# Fitting a minibinder to anthranilate synthase component 2

The surface we are covering on anthranilate synthase component 2 runs from its N-terminus along a β-strand, through a glycine-containing loop and onto a helix. Our minibinder lays its first strand alongside the target's strand and rests a helix beside the pair.

Here is the target: MKPDRIMISPGPGYPKDAGVSCDVIREFAGQIPIAGVCLGHQCMFEVFGGKVDHAGEIVHGKASVMVHDGKGLFKGMAPEFKAIRYHSLVGLPETLPDALEVTATVKGTNMIMGVRHKQHKVEGWQFHPESILTEDGLKLIQNFLDM

And here is our starting binder: RDDGRPIRLLLIHQQGPRRVVLIVVRRDGTVRTFVWEGPPSDRPASLARILEFLERNPDDPEVYREVVR

All structures and binding changes are computed, not measured. We compare each variant with the parent, the best design so far. Residues belong to the binder unless I assign them to the target.

## 1. I7V/R8K/L10E/G16P

What happens to predicted binding with I7V/R8K/L10E/G16P is that it drops sharply. In the parent, the backbones of I7, R8 and L10 hydrogen-bond to target D4, R5 and M7, while G16 grazes the target's loop. The variant has no reliable pose. Charging the greasy L10 or stiffening G16 could be costly, but we cannot separate the four substitutions.

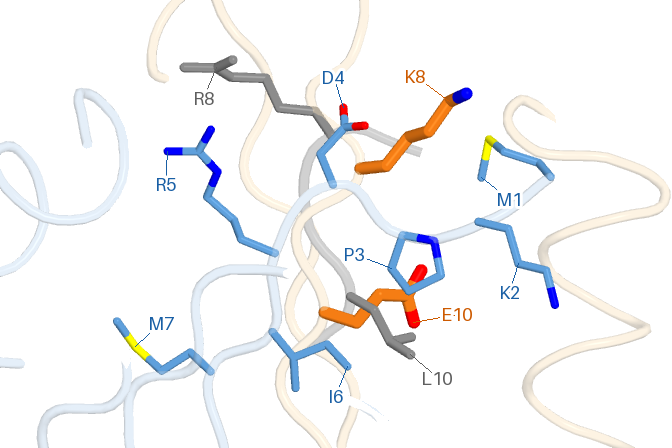
R8K and L10E near target residues M1 through M7, with old side chains gray, new ones orange and target residues blue. Only one of the repeated predictions is pictured each time, with dashes for its possible hydrogen bonds; the text goes by what most predictions agree on, which may be fewer bonds.

## 2. L10F/I12M/I50K/E55V

The predicted effect of L10F/I12M/I50K/E55V on binding is strongly negative. The parent's L10, I12, I50 and E55 lie against target P3, V24, V20 and M1, respectively. The variant cannot be placed with confidence, though lysine seems a poor partner for the target's nonpolar V20.

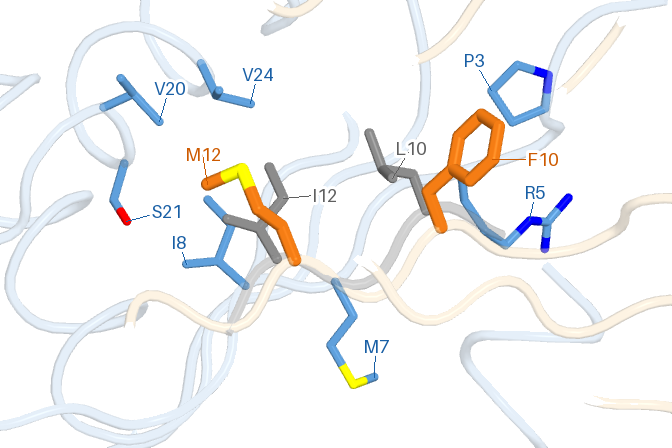
I12M and L10F near target P3, R5, M7, V20 and V24.

## 3. L9E/D42Q

If we introduce L9E/D42Q, what we see is much looser predicted binding. L9 nestles against target R5, I6 and L145, whereas D42 makes no lasting contact. No dependable pose emerges. I suspect the charge at position 9, since burying a carboxylate against isoleucine and leucine is expensive.

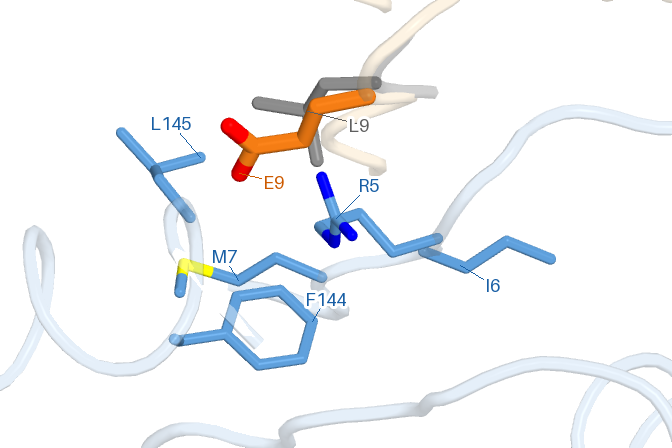
L9E near target R5, I6, M7, F144 and L145.

## 4. I12A/R43W

Next is the binder carrying I12A/R43W, which falls far short of the parent in predicted binding. I12 pairs with the backbone of target M7 and S9 and leans on target V24; R43 only brushes target D23. The new arrangement is uncertain. Alanine may leave a hollow and favor the strand less, or tryptophan may crowd the interface.

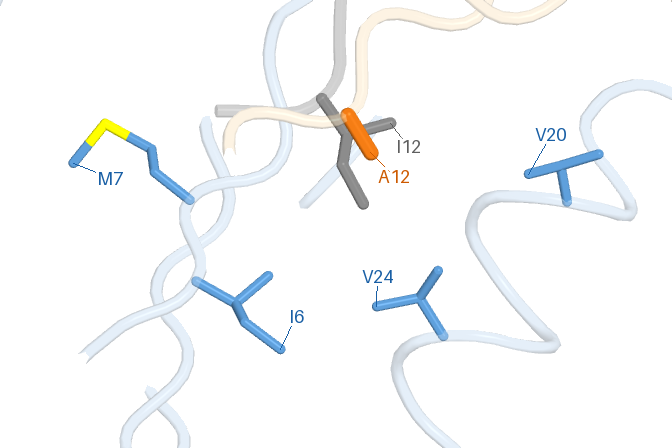
I12A near target I6, M7, V20 and V24.

## 5. P17M/D42E

With P17M/D42E, predicted binding goes down. P17 scarcely reaches target D17, and D42 has no regular partner, so the old contacts don't explain this, and there is no trustworthy new pose. Perhaps proline helps shape the binder's loop.

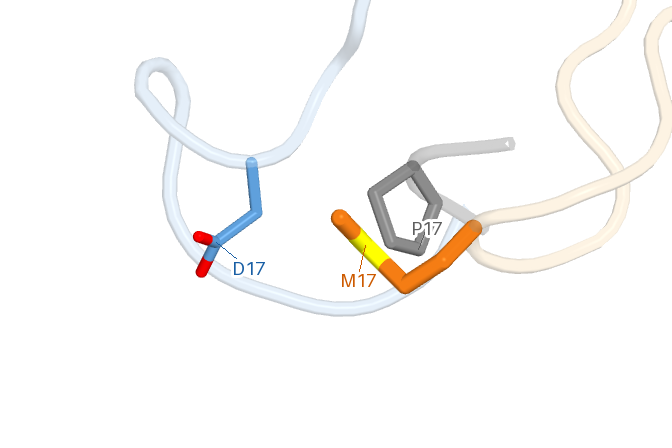
P17M near target D17.

## 6. I7P/H13L

The effect of I7P/H13L on modelled binding is negative. I7 sits on target P3 and bonds to the backbone of target D4, while H13 hydrogen-bonds to target S9 and P10. Leucine has no polar side-chain atoms, and proline restricts the backbone. With the variant's placement unresolved, either could matter.

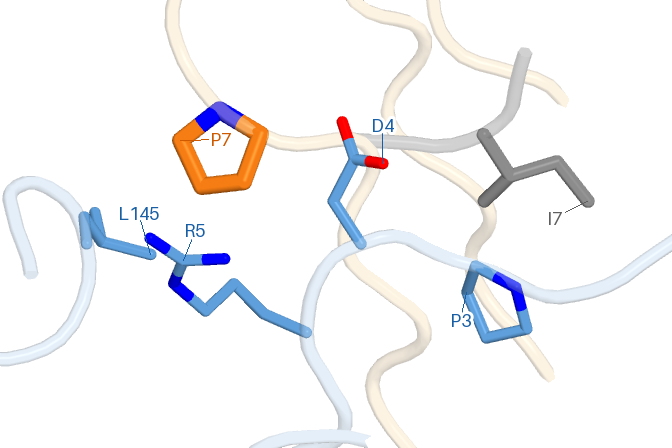
I7P near target P3, D4, R5 and L145, with the variant overlaid on the parent's pose.

## 7. R8A/E55V

If we introduce R8A/E55V, we see looser binding in the prediction, with no settled pose. R8 pairs with target R5 through its backbone, which alanine could also do, although it favors strands less. Valine cannot reproduce E55's side-chain hydrogen bond to the backbone of target M1.

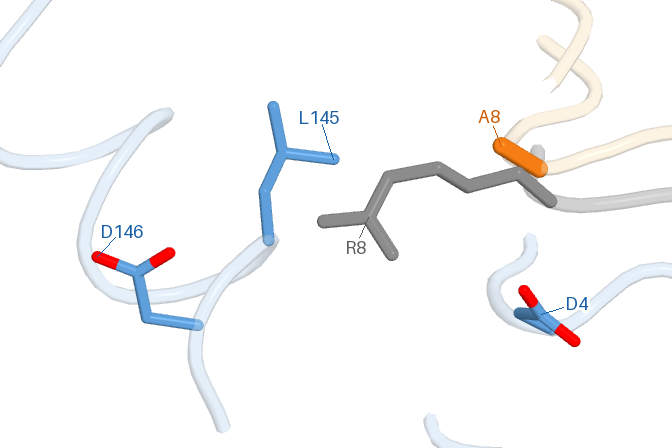
R8A near target D4, L145 and D146.

## 8. L10F/R27H

Here the binder carries L10F/R27H, and it underperforms the parent in predicted binding. The parent has L10 against target P3 and a salt bridge from R27 to target D4; the variant's position is unclear. Shorter, mostly neutral histidine would struggle to keep that bridge. Both L10F variants lose ground, but neither isolates the phenylalanine.

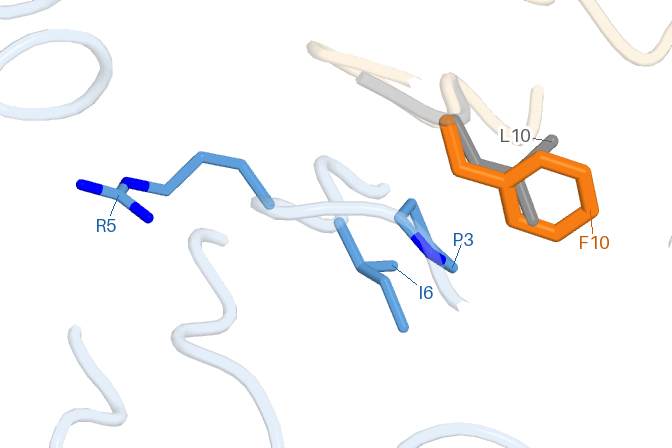
L10F near target P3, R5 and I6.

## 9. L11Y/Q14H

What happens to predicted binding with L11Y/Q14H is that it stays about level. Tyrosine keeps leucine's contact with target M7 and adds target S9. Histidine stays against target A18 and G19, trading glutamine's hydrogen bond to the backbone of target V20 for one to target S21. This looks like an even exchange, and we keep the parent.

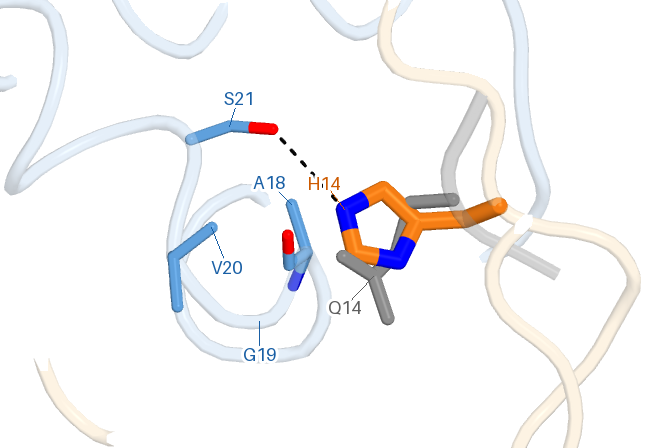
Q14H near target A18, G19, V20 and S21.

## 10. R8K/Q14N/R43L/L47E

The computed effect of R8K/Q14N/R43L/L47E on binding is negative, and no clear pose forms. Asparagine may be too short to reach the target's loop as Q14 does. L47 rests on target D23, so glutamate there could bring like charges together. R8K and R43L may also contribute.

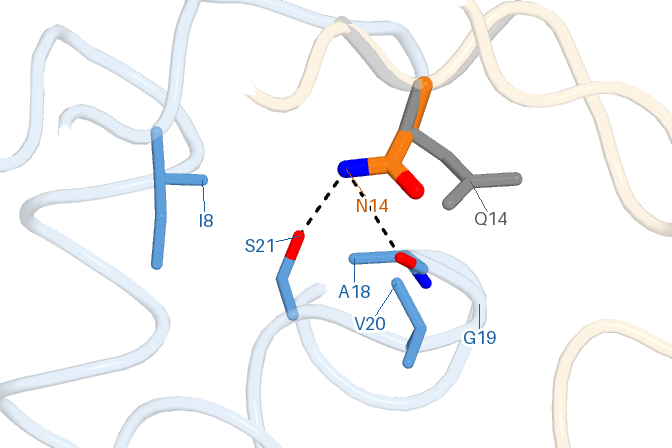
Q14N near target I8, A18, G19, V20 and S21.

## 11. Q14R/G16E

If we introduce Q14R/G16E, the prediction is far looser binding. In the parent, Q14 tucks against the target's loop, and G16 skims target P12 and D17. We have no credible new pose, but arginine may be too long for that niche, and glutamate adds bulk and charge near a target aspartate.

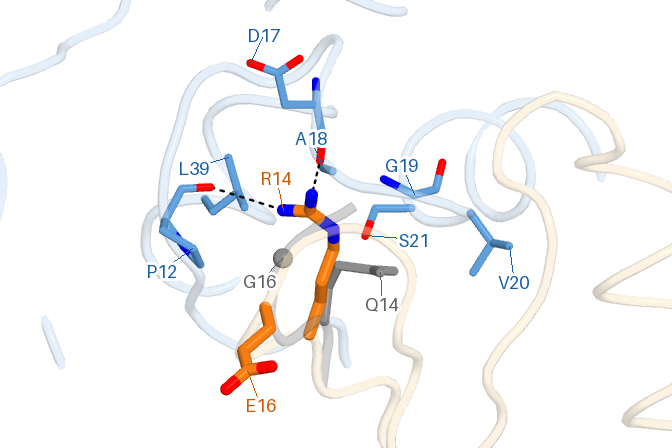
Q14R and G16E near target P12, D17, A18, G19, V20 and S21.

## 12. S41A/D42N

Now the binder carries S41A/D42N, and it roughly matches the parent in predicted binding. Neither loop position engages the target steadily, before or after. Elsewhere, E55's hydrogen bond to target M1 disappears, which suggests that bond is dispensable. The parent stays.

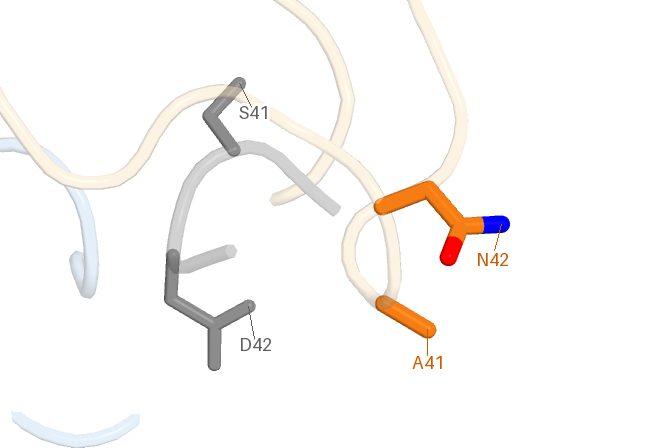
D42N and S41A, with the parent overlaid on the new pose and no target residue close enough to draw.

## 13. L11E/Q14E/L22A/I50L

With L11E/Q14E/L22A/I50L, predicted binding goes up, and all four substitutions enter the new parent. Where glutamine bonded to the backbone of target V20, E14 bonds to the backbones of target V20 and S21 and to that serine's side chain. It also contacts target A18 and L39. A carboxylate suits backbone NH groups and a hydroxyl, so E14 is a plausible contributor, though it is not isolated.

Meanwhile, positions 11 and 50 loosen their contacts with target M7 and V20, respectively, and position 22 stays out of the interface. L10 gains target I6, and the binder's V20 meets the target's V20. H13 loses its hydrogen bonds, so these appear not to be essential.

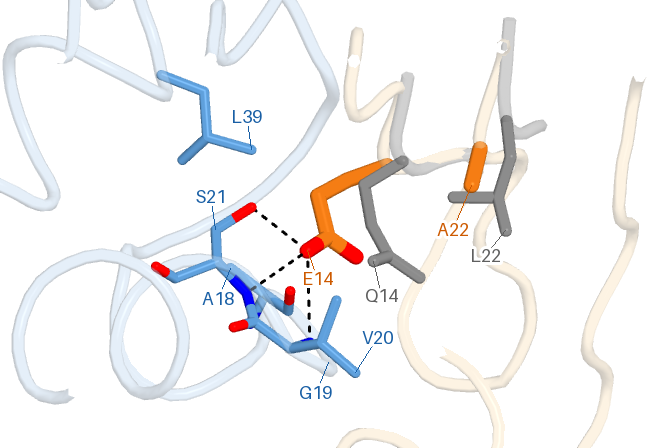
Q14E and L22A, with target A18, G19, V20, S21 and L39.

## 14. P6R/A48K

The effect of P6R/A48K on predicted binding is positive, and we carry both forward. Position 6 gives up its contact with target M1, and position 48 has no steady partner in either form. The contacts don't account for the gain. Extra positive charge might complement the target's nearby acidic residues, but that is conjecture.

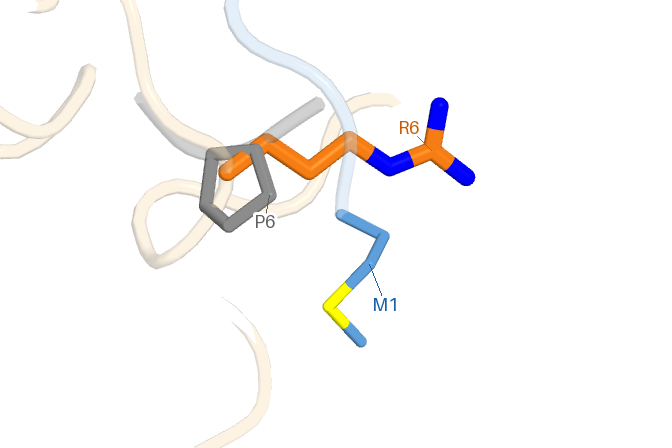
P6R near target M1.

## 15. I7L/E55L

If we introduce I7L/E55L, we see much looser modelled binding, so the parent stands. Yet L7 keeps the contacts with target P3 and D4, and L55 still touches target M1. Elsewhere, L10 loses target I6, I12 trades target I8 for V24, R43 loses a hydrogen bond to target K16, and E11 gains one to target S9. The strand may sit differently, but these shifts don't clearly explain so large a drop.

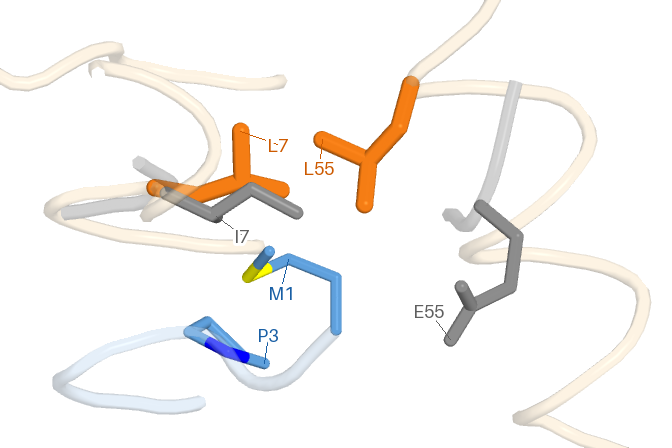
I7L and E55L near target M1 and P3.

## 16. I7P/L47M

This binder, carrying I7P/L47M, outperforms the parent in predicted binding, and we keep both substitutions. Proline preserves the backbone bond to target D4 and extends the contact from target P3 to M1 and K2, while R8 gains a backbone bond to target D4. Flexible methionine shifts position 47 from target V20 and D23 to D23, V24 and E27, along the target's helix.

Either substitution could help. Recall that I7P/H13L lowered predicted binding in the starting design, so proline's value may depend on its context, or H13L may have caused that loss.

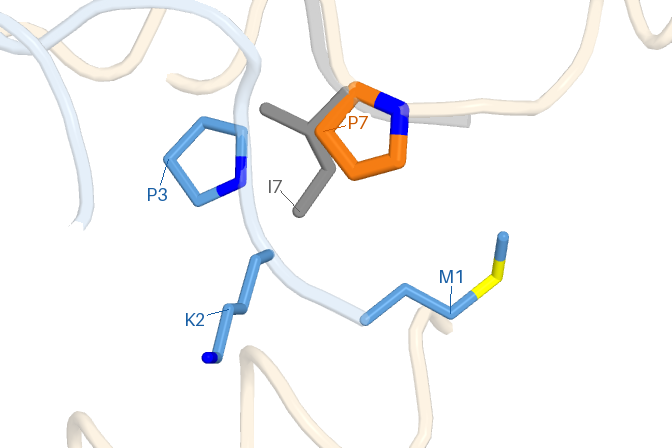
I7P near target M1, K2 and P3.

## What this target wants

The best design carries P6R/I7P/L11E/Q14E/L22A/L47M/A48K/I50L. It has a confidently modelled interface and is predicted to bind far better than the start.

Here is its sequence: RDDGRRPRLLEIHEQGPRRVVAIVVRRDGTVRTFVWEGPPSDRPASMKRLLEFLERNPDDPEVYREVVR

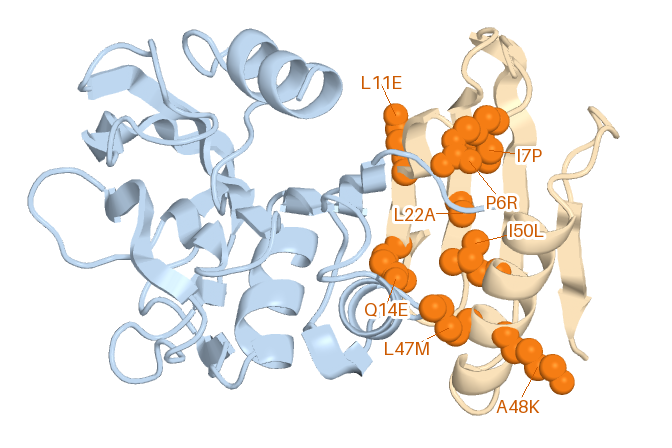
The final complex, with the target pale blue, the binder pale orange and side chains that differ from the start as orange spheres.

The predictions favor a strand, binder positions 7 to 12, paired with the backbone of target D4 through S9. They favor nonpolar side chains at 9, 10 and 12 against target I6, I8, V20 and L145, and accommodate proline at 7 against the target's N-terminus. At 14 they favor a hydrogen-bond acceptor that reaches target G19 through S21, with glutamate in the best design.

Around that strand, R27 supplies a positive charge for target D4, and R43 and S46 hydrogen-bond to the backbone of the target's loop. Nonpolar M47, L50 and L51 cover target V24, V20 and F28.

The predictions argue against charge at 9, 10, 47 or 50, a tiny side chain at 12, and replacing G16 or P17. Both variants with E55V and the one with E55L also fare worse. Every substitution here comes in company, so these cautions remain inferences.